# Antibody Fv designs against a DUF86 domain-containing protein

The target is a DUF86 domain-containing protein from the Parcubacteria group: MKQNLFMKDDRVYLEHILEAIEKIEKYIKHADDFEDFLKKDMVADAVIRELEIIGEASNNISKKFQDENPDIPWRQIIGIRNTLIHEYFGVNKNVVWETCQYDLKPLKKIVKSLLE

The starting Fv, numbered sequentially along each chain: VH: QVQLQQSGAELSKPGASVKMSCKASGYTSTRRGMHWIKQRPGQGLEWIGYIYLSSGYTEYNQNFKDKATLTADKSSSTAYMELSSLTSEDSAVYYCARVDDGLDYWGQGTTLTVSS VL: DIQLTQSPSSLAVSAGDNVTMSCKSSQSMLDKNLFFDRIAWYQQKPGQSPKLLIYWASIRQSGVPDRFTGSGSGTDFTLTISRVQVEDLAIYYCHQRALPMTFGGGTKLEIK

This is the structural model for those sequences.
């Protein structure tokens, strides 16, 4: 059976992504809704930091692993990192909040399936 | 399972107002906005705005700021939309909708007919 | 505001055919402070509310047959339906979820 030489490193980055998602899920519980989230800068900052970690970890996953898993939306996941890195003026909290509401659970399911 | 039940069809005259409802049932999160969408016969879909059931916070499409008023009753998990100064252009099916973690829930639609 | 232009406006095919329809956004979905290409595809059958097929441009919603495939990035997005079945008769809308949310004008699929 042929073993992928880079699978261990890619797995570590996938684990970092999963951990960051779980931290966001914990942090976002401190905001009851979007209006409350707007008022809680510490929660927003914590969530944004973990989104940056997701983007950085995704960018470090090998091209070979990405090519072997073409059903995974690598462009969209890596786009989180690029969007956050290029926004020096601030982050639109509505976009952050909607990412947490629409995208994290599907992303978590994808990452968990890759780790199993 | 989340279900959105909308109020029944409305027949109104030009210049009047109408108020329609959208009741959420099943497991629902107050962390998501309830969206309202207009669909005129044989035409596409227009986003009207959203409201959080928890706080009543709203955002509107600028084209609907003077037409639609969104309100909510948290205790009954019901969102409301009032349309004012009705014209024939307001005749449409109106949907409420929610997105939850990559899932979509749409109400069945409320048909409004404005006739002279 | 991001406008979505769908083409063609309608098409008619035989059951078993493959079909492709296009959605073009007026602005790149990646350049508007969006973390993802937040393009969704909806199927709306006569008398029914829209049903989500695809989100994140390419991810099938649970329960959607694998003959529905979404693709594209930036400004150009595509829905492909392979081996079209009679039950696929519907209008298909693309949708972008950045505020203000917008929808494409729709592509009507008829089965001969």
């Amino acid at each position: 059976m042929k073993q992928n030489l880079f699978m261990k490193d890619d797995r570590v980055y996938l684990e970092h992504i999963l951990e960051a998602i779980e931290k966001i899920e914990k942090y976002i519980k401190h905001a009851d809704d979007f209006e409350d989230f707007l008022k809680k800068d510490m929660v927003a900052d914590a969530v944004i930091r973990e989104l940056e970690i997701i983007g950085e970890a995704s960018n470090n996953i090998s091209k070979k692993f990405q090519d072997e898993n073409p059903d995974i939306p690598w462009r969209q996941i890596i786009g989180i990192r690029n969007t956050l890195i290029h926004e020096y003026f601030g982050v639109n909290k509505n976009v952050v909040w909607e990412t947490c509401q629409y995208d994290l659970k599907p992303l978590k399911k994808i990452v968990k399936s890759l780790l199993e | 399972q989340v279900q959105l039940q909308q109020s029944g069809a409305e027949l109104s005259k030009p210049g009047a107002s109408v108020k329609m409802s959208c009741k959420a049932s099943g497991y629902t999160s107050t962390r998501r906005g309830m969206h309202w969408i207009k669909q005129r016969p044989g035409q596409g879909l227009e986003w009207i705005g959203y409201i959080y059931l928890s706080s009543g916070y709203t955002e509107y499409n600028q084209n609907f700021k003077d037409k639609a008023t969104l309100t909510a009753d948290k205790s009954s998990s019901t969102a409301y939309m009032e349309l004012s100064s009705l014209t024939s252009e307001d005749s449409a099916v109106y949907y409420c909708a929610r997105v939850d973690d990559g899932l979509d829930y749409w109400g069945q639609g409320t048909t409004l007919t404005v006739s002279s | 505001d991001i406008q979505l232009t769908q083409s063609p406006s309608s098409l008619a095919v035989s059951a078993g055919d493959n079909v492709t329809m296009s959605c073009k956004s007026s602005q790149s979905m990646l350049d508007k402070n969006l973390f993802f290409d937040r393009i969704a595809w909806y199927q709306q059958k006569p008398g029914q509310s829209p049903k989500l097929l695809i989100y994140w441009a390419s991810i099938r919603q649970s329960g959607v047959p694998d003959r529905f495939t979404g693709s594209g990035s930036g400004t150009d997005f595509t829905l492909t339906i392979s081996r079209v079945q009679v039950e696929d008769l519907a209008i298909y809308y693309c949708h972008q979820r950045a505020l203000p949310m917008t929808f494409g004008g729709g592509t009507k699929l008829e089965i001969k």

Every structure and outcome here is a computer prediction, not a laboratory measurement.

## VL R97S

What happens when this CDR-L3 arginine becomes serine? The design ranks lower than the start, which remains the reference. VL R97 only grazes target E98 and Y102, yet with serine the complex cannot be placed reliably. Its positive charge may matter beside this acidic surface.

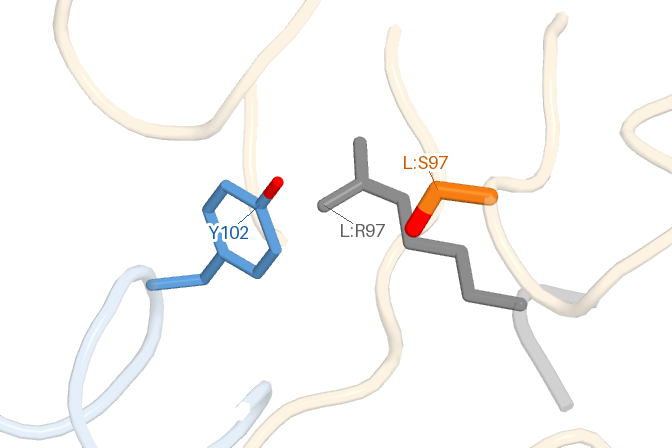
VL R97S near target Y102, with the old side chain gray, the new one orange and target residues blue. These views use one predicted model apiece and draw its polar contacts as dashes; only those that persist from model to model count as bonds in the text.

## VH V99R and VL L30D

How does a pair of new charges fare? It comes out ahead in the prediction and becomes the reference. In CDR-H3, VH R99 packs on target Y102 as valine did. In CDR-L1, VL D30 replaces a glancing contact with target T83 by a salt bridge to target R75. VL R97 also pairs with target D103, while VL R38 loses target E98. Better charge matching is plausible, but neither change can be credited alone.

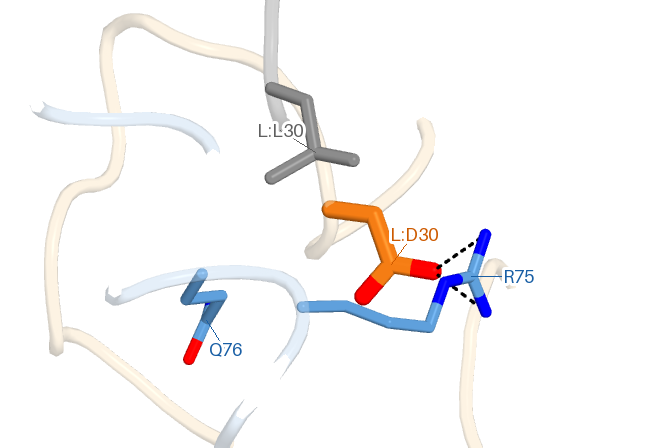
VL L30D with target R75 and Q76.

## VH R99W and VL F35L

Can tryptophan and leucine serve in CDR-H3 and CDR-L1? Predicted binding is weaker. VH W99 still lies against target Y102, and VL L35 keeps target I80 and T99 but no longer reaches target L51. The pose shifts, and VH R32 loses target Q101. The missing charge or the missing phenyl ring could be responsible.

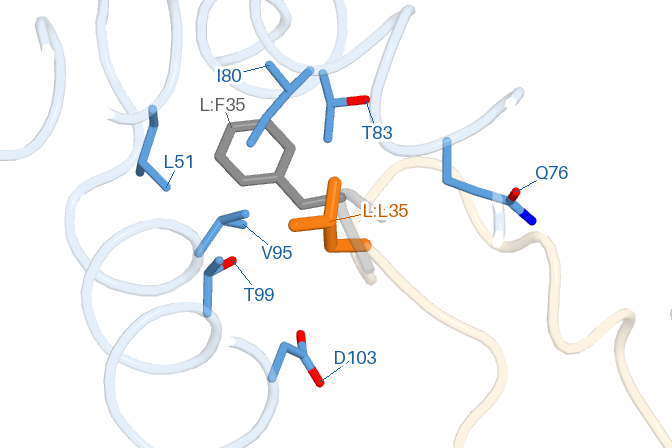
VL F35L among target L51, Q76, I80, T83, V95, T99 and D103.

## VL R97W

What about a large aromatic in CDR-L3? The predicted loss is large. The salt bridge from VL R97 to target D103 is removed, and no dependable pose emerges. Small serine and bulky tryptophan both fall behind, suggesting that charge matters more than size here.

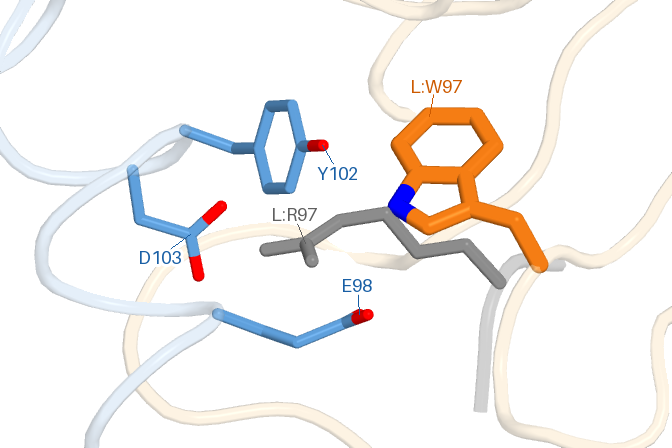
VL R97W beside target E98, Y102 and D103.

## VH Y52D

Can aspartate replace this CDR-H2 tyrosine? The design ranks far lower, with its placement uncertain. VH Y52 packs on target D33, F34 and W97 and hydrogen-bonds to that tryptophan. Aspartate offers little packing surface and would bring a negative charge near target D33.

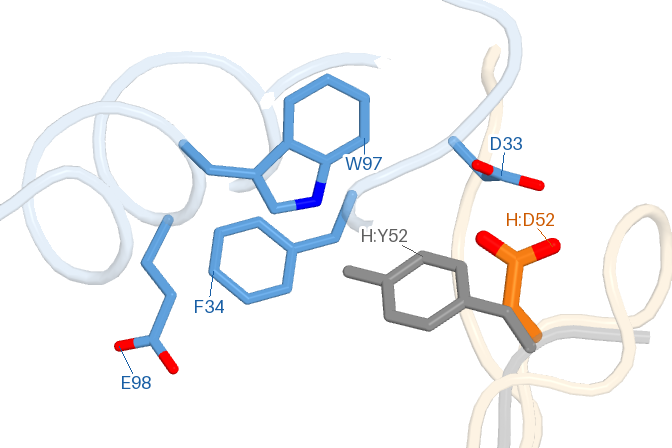
VH Y52D with target D33, F34, W97 and E98.

## VH S55N and VL W56K

How do asparagine in CDR-H2 and lysine in CDR-L2 do together? They are strongly disfavored by the calculation, which settles on no clear pose. VH S55 had hydrogen-bonded to target D33. VL W56 had covered target P73, P106 and L107 and hydrogen-bonded to target D103. Lysine is probably a poor cover for that nonpolar patch, though the asparagine may share the blame.

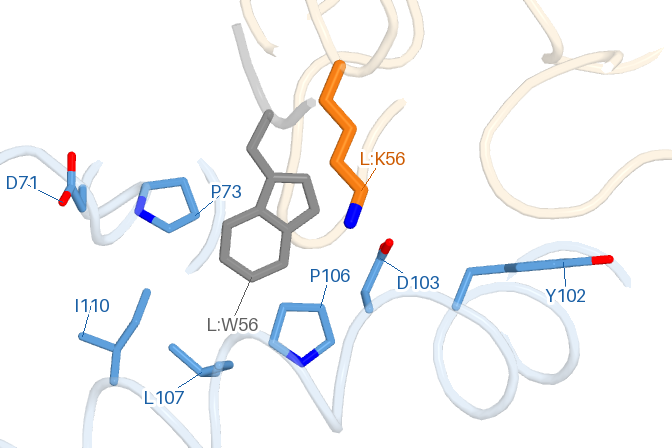
VL W56K with target D71, P73, Y102, D103, P106, L107 and I110.

## VH Y52I and VL K32Y

What comes of isoleucine in CDR-H2 with tyrosine in CDR-L1? The pair comes out behind in the prediction. VH I52 keeps none of the tyrosine's contacts, and VH R31 loses its packing on target K29 and W97. VL position 32 makes no lasting contact either way. That points tentatively to VH Y52, whose reach and hydroxyl both substitutes lack.

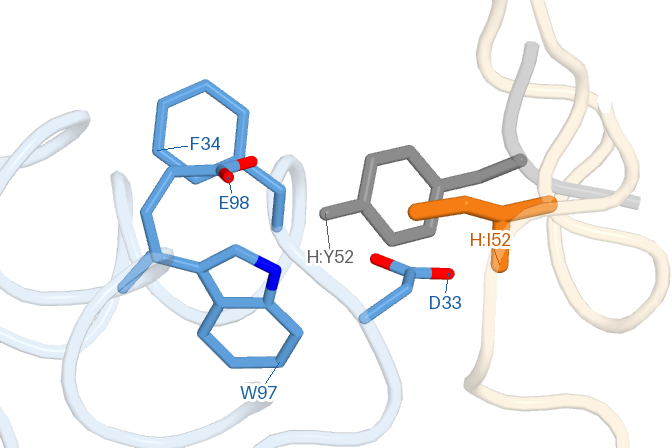
VH Y52I with target D33, F34, W97 and E98.

## VL I59V

Does trimming a methyl group from CDR-L2 matter? The ranking is about level, so the reference stays. VL I59 brushes target D71 and I110, whereas valine packs on target D71. Some contacts lapse elsewhere, but this peripheral position seems to tolerate the smaller side chain.

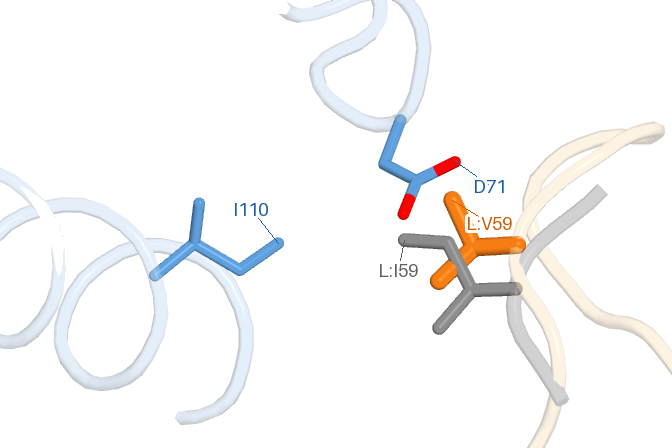
VL I59V near target D71 and I110.

## VH Y57V

Is valine enough at this CDR-H2 position? The result is a predicted loss. Tyrosine spans target F34 and E35, but valine reaches only the phenylalanine. VH S55 picks up packing on target E35 while losing its hydrogen bond to target D33. The broad ring probably helps seat this loop.

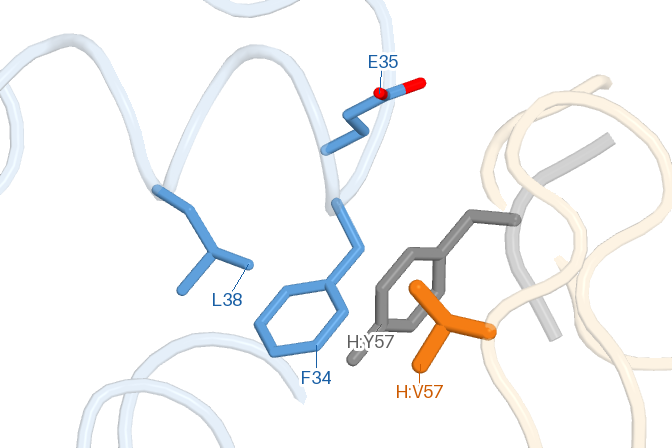
VH Y57V with target F34, E35 and L38.

## VH D101N

What follows from neutralizing this CDR-H3 aspartate? Predicted binding is stronger, and the design becomes the reference. VH D101 hardly meets target K105, whereas asparagine hydrogen-bonds to it. VH S55 gains contact with target E35, and VL I59 with target P106. The amide may suit because it accepts lysine's hydrogen bond without adding negative charge to a face that also carries target E98 and D103.

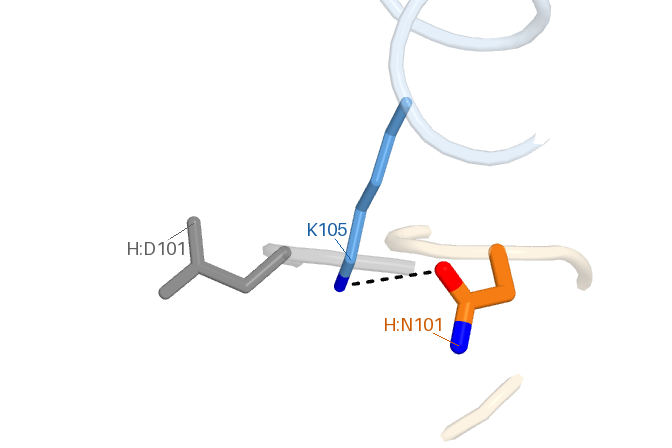
VH D101N with target K105, the old binder laid onto the new pose.

## VH R31Y

Could tyrosine stand in for this CDR-H1 arginine? It falls far behind in the prediction, leaving the pose unresolved. VH R31 packs on target K29 and W97 and hydrogen-bonds to the backbone of target A31 and D32. A flexible, positive side chain likely fits these backbone oxygens at a helix end better than a rigid ring does.

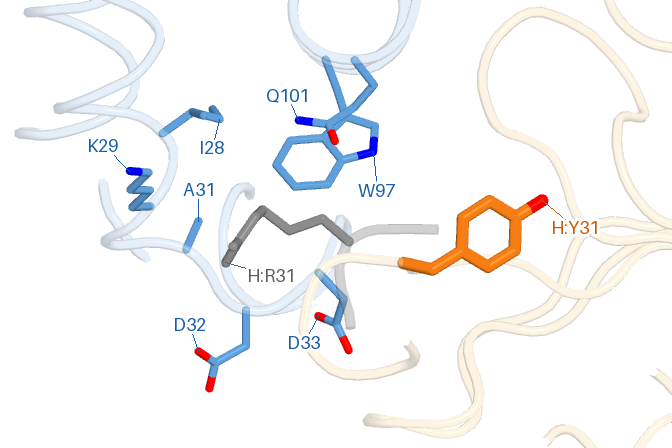
VH R31Y laid onto the earlier design's pose, with target I28, K29, A31, D32, D33, W97 and Q101.

## VH R31K and VL F36L

What about lysine there, with leucine in CDR-L1? The prediction is essentially unchanged, and the reference is kept. VH K31 retains target W97 and the bond to the backbone of target A31, consistent with a preference for a long cation. VL L36 gives up phenylalanine's packing on target P73, I77, I80, T99 and D103. New contacts may compensate, including a salt bridge from VL D31 to target R75.

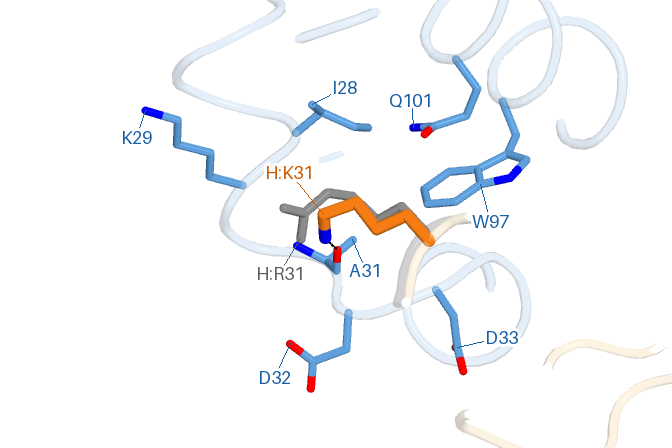
VH R31K with target I28, K29, A31, D32, D33, W97 and Q101.

## VH R99Q and VL D30S

What if both introduced charges become neutral and polar? The design ranks much lower and yields no trustworthy pose. In the current reference, VH R99 forms a salt bridge with target E98 and packs on target Y102, while VL D30 hydrogen-bonds to target Q76. Glutamine cannot form that salt bridge, and serine has less reach than aspartate, but their effects cannot be separated.

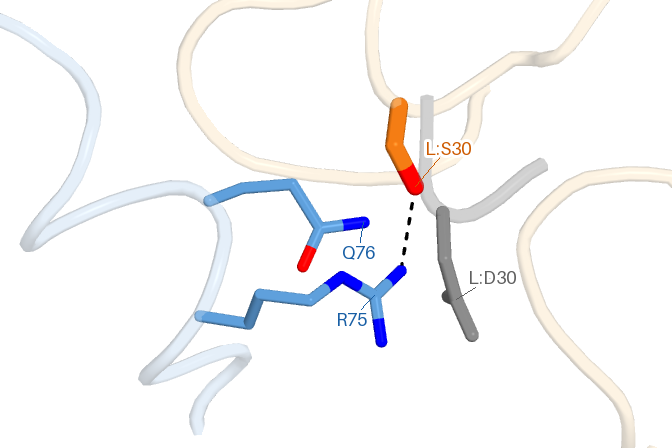
VL D30S with target R75 and Q76.

## VL L34Y

How does a larger side chain do at this CDR-L1 position? The calculation disfavors it. Leucine only skims target Q76, while tyrosine packs on target V95. However, VH N101 loses its hydrogen bond to target K105, so the local contact may come at a cost across the interface.

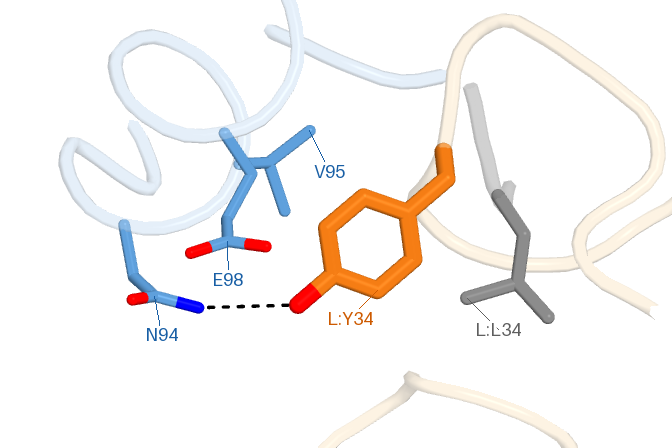
VL L34Y near target N94, V95 and E98.

## VH G33P

What does proline do in place of this CDR-H1 glycine? It brings a predicted gain and becomes the reference. Both residues make only marginal contact with target Y102, so the contacts do not explain it. Proline may stiffen the loop that presents VH R31 and R32.

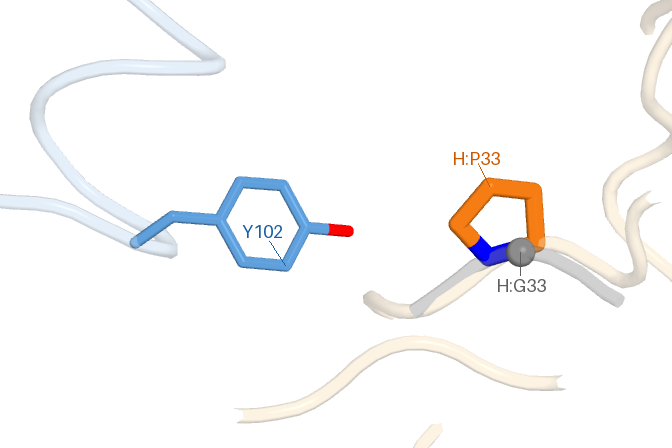
VH G33P near target Y102.

## VL L34V

And a smaller side chain in place of the CDR-L1 leucine? The design ranks lower. In this reference, VL L34 packs on target I80 and T83, and its backbone hydrogen-bonds to target Q76. Valine merely brushes that glutamine, although VL S58 gains a hydrogen bond to target D71. With tyrosine also behind, leucine's size and shape seem the better fit.

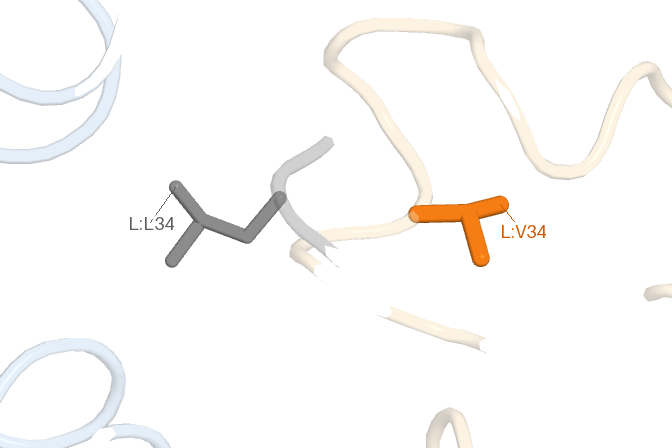
VL L34V, with the old binder laid onto the new pose and no target residue close enough to draw.

## The resulting design

Which design ranks highest overall? The one carrying VH G33P, V99R and D101N with VL L30D ranks far above the start, and its interface is predicted with confidence.

Its sequence is: VH: QVQLQQSGAELSKPGASVKMSCKASGYTSTRRPMHWIKQRPGQGLEWIGYIYLSSGYTEYNQNFKDKATLTADKSSSTAYMELSSLTSEDSAVYYCARRDNGLDYWGQGTTLTVSS VL: DIQLTQSPSSLAVSAGDNVTMSCKSSQSMDDKNLFFDRIAWYQQKPGQSPKLLIYWASIRQSGVPDRFTGSGSGTDFTLTISRVQVEDLAIYYCHQRALPMTFGGGTKLEIK

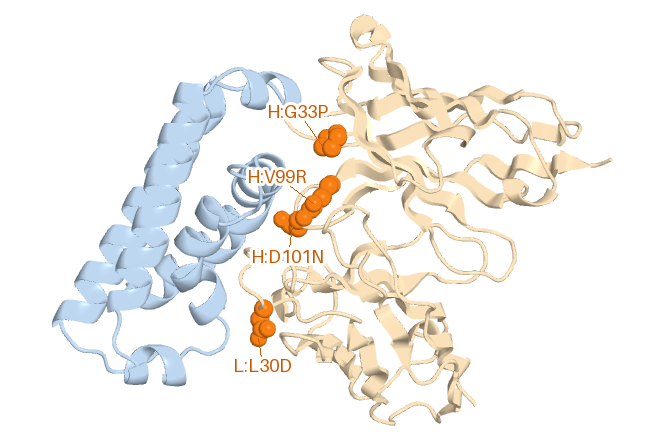
The whole final complex, with the target pale blue, the binder pale orange and side chains that differ from the start as orange spheres.

## What the target wants

What do the predictions favor? They favor arginines at VL 97 and VH 99, facing target D103 and E98, with the latter arginine also lying on target Y102. VH 31 suits arginine, or apparently lysine, against target W97 and the backbone near target A31. Neutral asparagine is preferred to aspartate at VH 101, opposite target K105.

Aromatic packing carries much of the rest. VH Y52 and Y57 cover target F34 and its neighbors, with VH S54 and S55 hydrogen-bonding to target D33. VL W56 covers target P73, P106 and L107, VL F35 packs on target I77 and T99, and VL L34 rests on target I80 and T83. Proline is favored at VH 33. Support for VL D30, F35 and W56, and for VH S55 and R99, comes only from paired changes.

The predictions argue against removing the interface's positive charges, shrinking the CDR-H2 tyrosines, placing an acid at VH 52, or exchanging VL L34 for valine or tyrosine.